# A nanobody against a Methylobacterium PilZ domain

The target was a PilZ domain-containing protein from Methylobacterium, and the sequence used may represent a single domain of it. The binding site lay across several β-strands and their adjoining loops, where hydrophobic side chains were bordered by arginines.

Target sequence: MDNQRNARRVSVNLNGRISVAGHPAIPCVVHDMSRWGVRLRLVGTDRVPSAFTLTIDATDKVIGCETVWKNADEIGALTDLME

Starting nanobody (VHH): QVQLQESGGGLVQPGGSLRLSCAASGFTFSSYFMYWVRQAPEKGLEWVSTILTSGREKYYKDSVKGRFTVSRDNAKNTLYLQMNSLKPEDAAQYYCATSEPYSVDFDYRGQGTQVTVSS

Modelled complex:
Amino acid sequence: MDNQRNARRVSVNLNGRISVAGHPAIPCVVHDMSRWGVRLRLVGTDRVPSAFTLTIDATDKVIGCETVWKNADEIGALTDLME
Amino acid sequence: QVQLQESGGGLVQPGGSLRLSCAASGFTFSSYFMYWVRQAPEKGLEWVSTILTSGREKYYKDSVKGRFTVSRDNAKNTLYLQMNSLKPEDAAQYYCATSEPYSVDFDYRGQGTQVTVSS
Repeated sequence: MDNQRNARRVSVNLNGRISVAGHPAIPCVVHDMSRWGVRLRLVGTDRVPSAFTLTIDATDKVIGCETVWKNADEIGALTDLME
Repeated sequence: QVQLQESGGGLVQPGGSLRLSCAASGFTFSSYFMYWVRQAPEKGLEWVSTILTSGREKYYKDSVKGRFTVSRDNAKNTLYLQMNSLKPEDAAQYYCATSEPYSVDFDYRGQGTQVTVSS
């Protein structure tokens, strides 16, 4: 019975890749994860569209994402795991 | 402790407008990203809008872009959502949300305010 909301925002540091149509996949790190979304770190965010696909390298799990904020080196995104 | 209280919901006709407010306390409001999310009956929680700390950077779900405007008044610890051209599909319980630290997380929400669009 884990009711700790702080525990759900765990630093996970999983390697992943972002799929962008017409370009090579962009490597990223999944920095934090919650039941709602992810915080991604990557080199340059300008080419990442508002809707994108994240693949977790270790498992090849494919996750649909929707950007809810971004800056120069990070993206906050919703994941379709919460629907 | 973090407290969020939404208000301003009500019943409107399609094409109508409402302005939602979210009163915040118990944290340094100006240092946090704020979110609007909504939940219709028998549906999951849906993200609507994000506003960053300064209030200048704003993000919207595509289905509401151009109709909804998020804003914040950091001096009054208040978040707003101006909803114009309301459609039946906008009917939902609306919540303001934040997270600690700045992750994508909606677990801190108020009790919500109901928006009903009559048809």

All structures and changes in binding described here were computed from predicted interfaces, not measured. Residues are numbered sequentially along each chain, without an antibody numbering scheme.

In the starting model, binder Phe33, Leu52 and Tyr59 gathered around target Trp69, while binder Leu45 and Phe106 lay against target Trp36. Binder Val104 rested on target Gly37, Val68, Gly76 and Ala77, and binder Asp107 formed a salt bridge with target Arg35.

## CDR1 and the surroundings of target Trp69

The CDR3 mutation Y102N strengthened the modelled interaction. Tyrosine had only grazed target Arg39 and Trp69, whereas asparagine packed against both, suggesting that the smaller side chain fitted more easily. Binder Glu100 also gained contact with target Arg9, while binder Trp47 lost contact with target Glu66. This mutant became the parent sequence, the basis for further mutations.

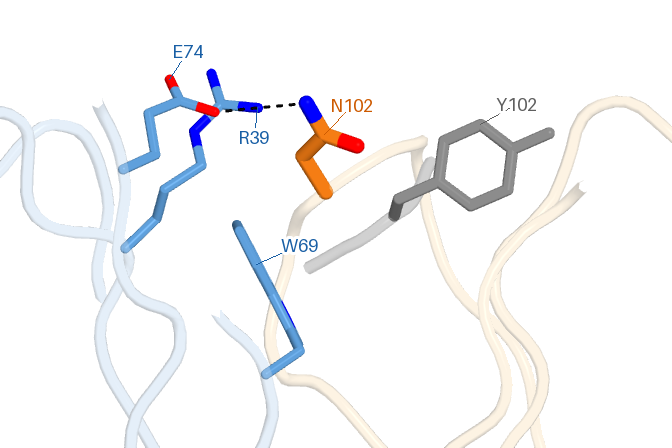
Y102N beside target Arg39, Trp69 and Glu74, with the old side chain in gray, the new one in orange and target residues in blue. Throughout, dashed lines are the polar contacts of just the one model drawn; the text follows the consensus of the predictions, so the two can differ.

With F33Y, in CDR1, the modelled interaction grew stronger. Both rings packed against target Trp69, so the hydroxyl added hydrogen-bonding capacity without sacrificing aromatic contact. Elsewhere, binder Ser103 gained a hydrogen bond to target Arg9, and binder Tyr108 shifted from target Asn3 to Arg5, so the benefit may have been partly indirect. Tyr33 joined Asn102 in the parent sequence.

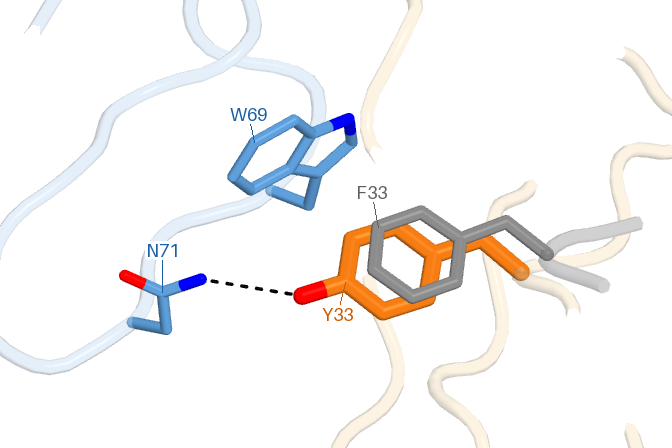
F33Y with target Trp69 and Asn71.

T28A, also in CDR1, left the modelled interaction essentially unchanged. Neither threonine nor alanine made a lasting contact with the target, which probably explained the indifference. The mutation was not kept.

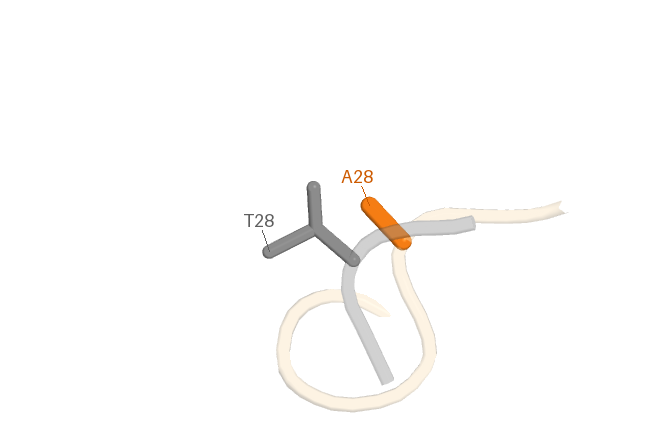
T28A, with no target residue near enough to be drawn.

## CDR3 and CDR1 across the two target tryptophans

The triple mutant Y33F/N102Y/D105N had a much weaker modelled interaction than the parent sequence. Binder Phe33 still met target Trp69, and binder Tyr102 met target Arg39 and Trp69, but binder Glu100 lost target Arg9. In CDR3, Asp105 had rested on target Ser34; the neutral asparagine instead packed against target Trp36 and hydrogen-bonded to the backbone of Ala7. Since two favorable mutations were reversed at once, the loss could not be assigned to D105N.

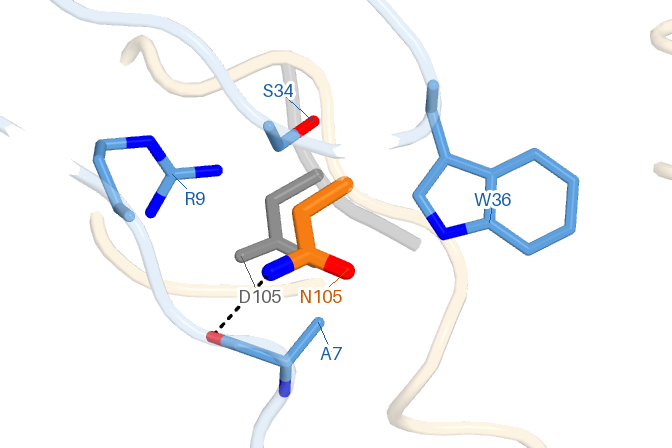
D105N among target Ala7, Arg9, Ser34 and Trp36.

Combining N102Y/D105N/D107E within CDR3 weakened the modelled interaction. Binder Tyr102 touched target Arg39 but not Trp69, and binder Asn105 lay against target Ser34 and Trp36. Binder Asp107 had paired with target Arg35 and hydrogen-bonded to Trp36; the longer glutamate instead reached target Ala7 and formed a salt bridge with Arg8. The charge was thus conserved while its partner changed, although the cost of that exchange alone was unknown.

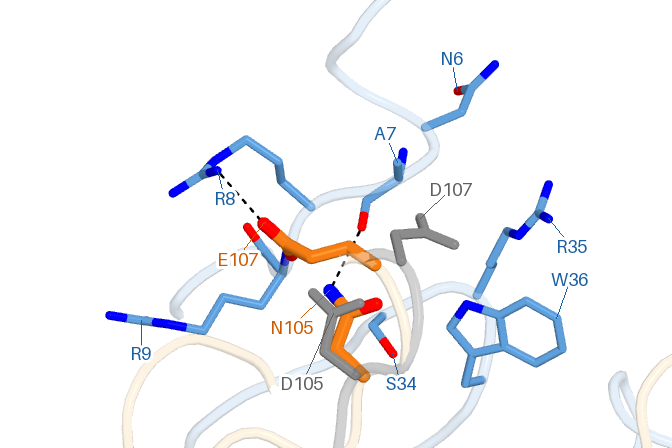
D107E and D105N with target residues including Arg8, Ser34, Arg35 and Trp36.

The modelled interaction became weaker with Y33T. Threonine made no persistent target contact where tyrosine had lain against target Trp69, presumably because the short, branched side chain could not span the gap.

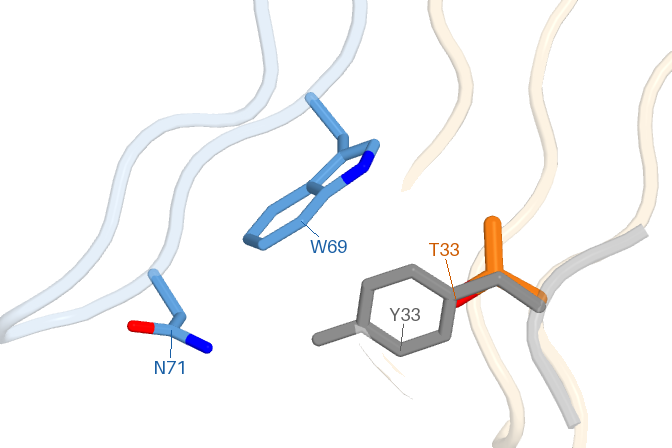
Y33T with target Trp69 and Asn71.

N102W made the modelled interaction far weaker. Asparagine had fitted against target Arg39 and Trp69, but tryptophan merely brushed Arg39. Together with the tyrosine results, this suggested that a bulky ring was poorly accommodated here: a larger side chain did not mean more contact.

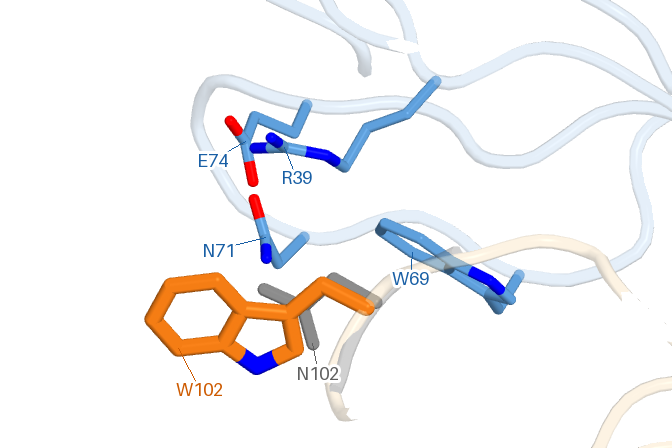
N102W near target Arg39, Trp69, Asn71 and Glu74.

A much weaker modelled interaction followed from F106Y in CDR3. Either ring packed against target Trp36 and Leu78, although binder Tyr108 lost its contact with target Arg5. The contacts did not explain so large an effect; one possibility was the cost of placing a hydroxyl in hydrophobic surroundings.

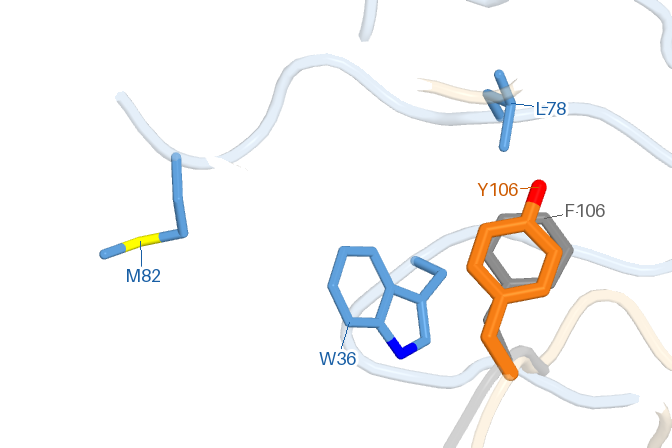
F106Y beside target Trp36, Leu78 and Met82.

## CDR2 and CDR1 along the target's Trp69 strand

In CDR2, Y59M weakened the modelled interaction. Tyrosine had packed against target Val68 and Trp69 and hydrogen-bonded to the backbone of Lys70. Methionine preserved the packing and extended it to target Thr67, but lacked the hydrogen bond, a plausible source of the loss. Binder Glu100 and Asn102 also parted from target Arg9 and Trp69, respectively.

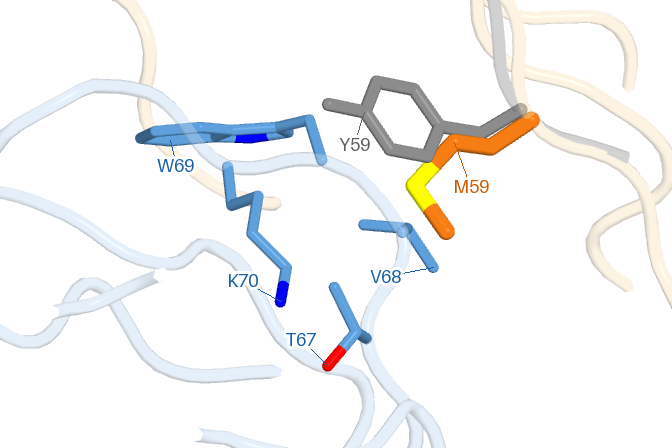
Y59M along target Thr67, Val68, Trp69 and Lys70.

The CDR2 mutant L52Y showed a far weaker modelled interaction. Leucine had sat against target Trp69, but the mutant could not be placed reliably on the target. The larger ring may have crowded this region, though there were no dependable contacts to confirm it.

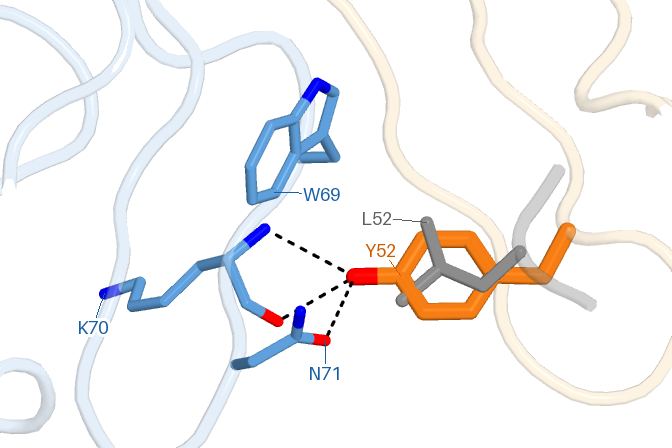
L52Y with target Trp69, Lys70 and Asn71.

Y33R/D105Q/Y108H, spanning CDR1 and CDR3, greatly weakened the modelled interaction. Binder Arg33 still lay against target Trp69, but binder Thr50 and Asn102 no longer did, and Thr50 now packed against target Val68. Binder Gln105 only skimmed target Ser34 and nearby residues, while binder His108 and Glu100 lost contact with target Arg5 and Arg9, respectively. No single mutation could be held responsible.

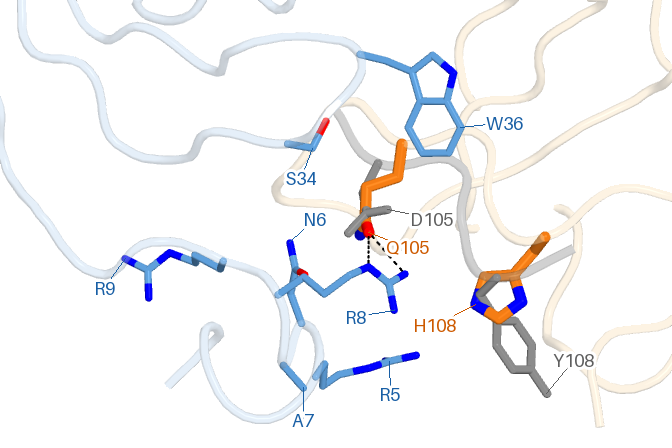
D105Q and Y108H with target Arg5 through Arg9, Ser34 and Trp36.

With Y33N, the modelled interaction became much weaker. Asparagine scarcely reached target Trp69, and binder Tyr108 lost target Arg5, although binder Thr50 gained packing against target Val68. As with threonine, a small polar side chain seemed unable to replace the broad face of a ring. The parent sequence still carried only F33Y/Y102N.

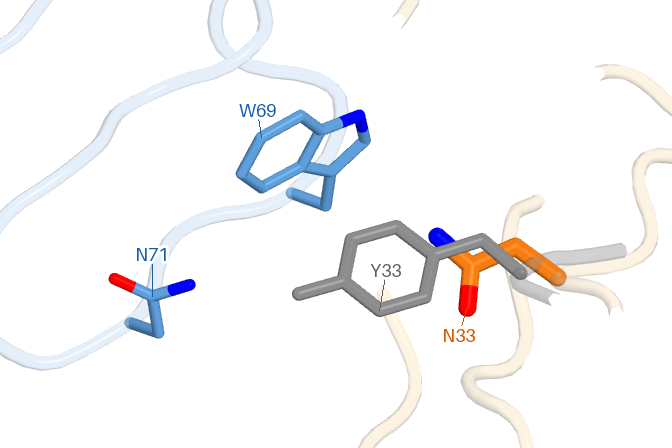
Y33N with target Trp69 and Asn71.

## CDR3 around target Trp36 and the N-terminal loop

The CDR3 mutant P101Y/D105Y/Y108N gave a stronger modelled interaction. Binder position 101 traded a backbone hydrogen bond to target Arg39 for packing against Arg9. Where binder Asp105 had met only target Ser34, tyrosine also covered Arg8, Arg9 and Trp36, while binder Asn108 gave up the contact with target Arg5. Binder Asn102 lost target Arg39 but gained a backbone hydrogen bond to Trp69, and binder Val104 gained contact with target Trp36.

Aromatic rings often pack well against arginine, which may have helped, but the three contributions were not separated. All three mutations entered the parent sequence.

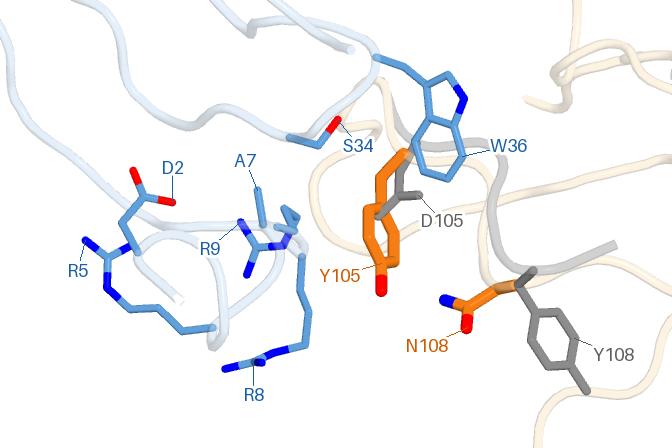
D105Y and Y108N with target residues including Arg5, Arg8, Arg9, Ser34 and Trp36.

Y35I/V104S/Y105Q left the modelled interaction far weaker, and no reliable binding geometry emerged. In the parent sequence, CDR1 Tyr35 had both packed against and hydrogen-bonded to target Trp69. Binder Val104 had covered a largely nonpolar patch including target Gly37, Val68 and Gly76, where serine would probably be too small and polar. Any of these changes, or the loss of the binder's Tyr105 ring, could have contributed.

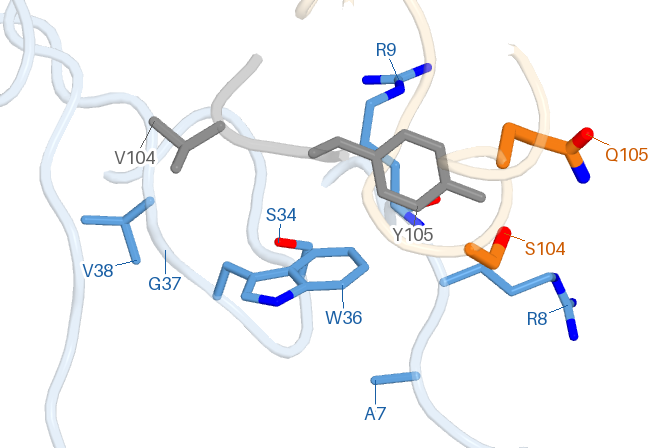
V104S and Y105Q laid onto the pose of the parent sequence, with target residues including Arg8, Arg9, Ser34, Trp36 and Gly37.

The modelled interaction stayed about the same with Y105E. Glutamate retained contact with target Ser34 and Trp36 but not with Arg8 and Arg9. Either the arginine packing mattered little, or a negative charge near this basic loop compensated for it. The parent sequence kept Tyr105.

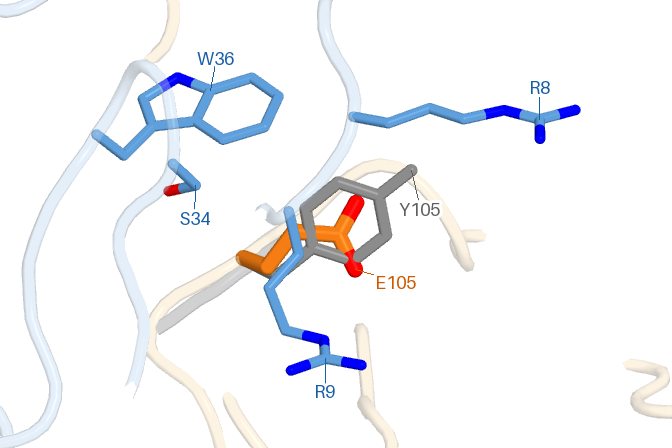
Y105E among target Arg8, Arg9, Ser34 and Trp36.

F106I sharply weakened the modelled interaction. Isoleucine touched target Trp36 but no longer reached Leu78. Binder Asp107 lost its salt bridge to target Arg35 and its packing against Trp36, and binder Tyr105 lost target Arg9. New contacts from binder Trp47 to target Glu66 and from binder Tyr59 to target Lys70 did not compensate. Considered alongside F106Y, this suggested a need for both the shape and the nonpolar character of phenylalanine.

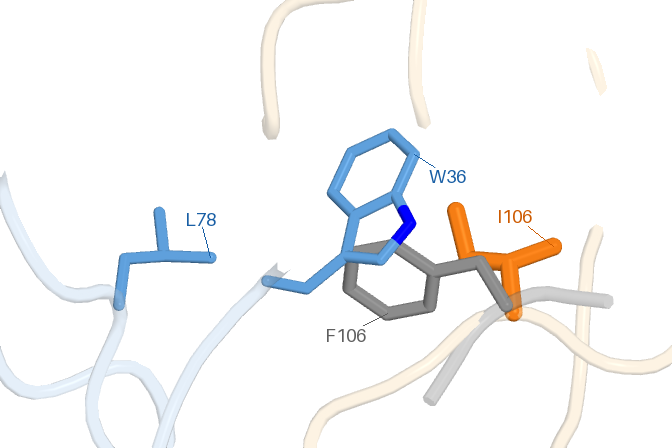
F106I beside target Trp36 and Leu78.

## The interface as a whole

The best design carried F33Y/P101Y/Y102N/D105Y/Y108N. Its modelled interaction was far stronger than that of the starting nanobody, and its interface was predicted with confidence.

Final sequence: QVQLQESGGGLVQPGGSLRLSCAASGFTFSSYYMYWVRQAPEKGLEWVSTILTSGREKYYKDSVKGRFTVSRDNAKNTLYLQMNSLKPEDAAQYYCATSEYNSVYFDNRGQGTQVTVSS

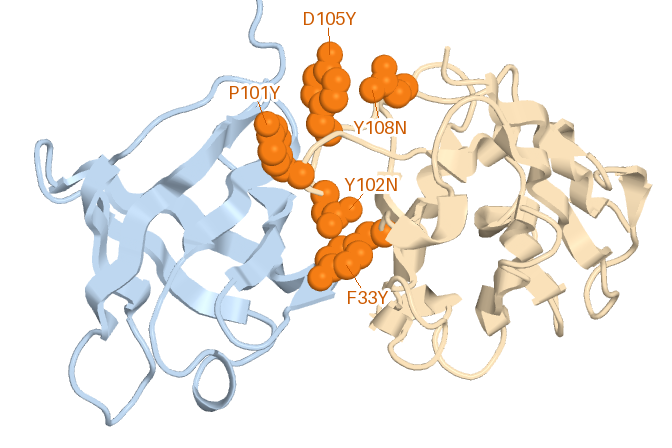
The whole final complex, with the target in pale blue, the binder in pale orange and side chains that differ from the start as orange spheres.

The predictions favored a binder that enclosed both target tryptophans. Around target Trp69, they preferred tyrosine at binder positions 33 and 59, each combining packing with a hydrogen bond in the final model, to target Asn71 and the Lys70 backbone respectively. Leucine suited binder position 52, and compact asparagine suited 102. Around target Trp36 and Leu78, they favored phenylalanine at binder position 106. Binder Tyr35, Val104 and Asp107 supplied aromatic contact, nonpolar packing and a salt bridge to target Arg35, though none was mutated alone.

Binder position 105 accepted tyrosine or glutamate, and position 28 tolerated alanine. The substitutions to avoid, on these predictions, were small polar residues at 33, bulky rings at 52 or 102, methionine at 59, and either a hydroxylated ring or a branched aliphatic side chain at 106.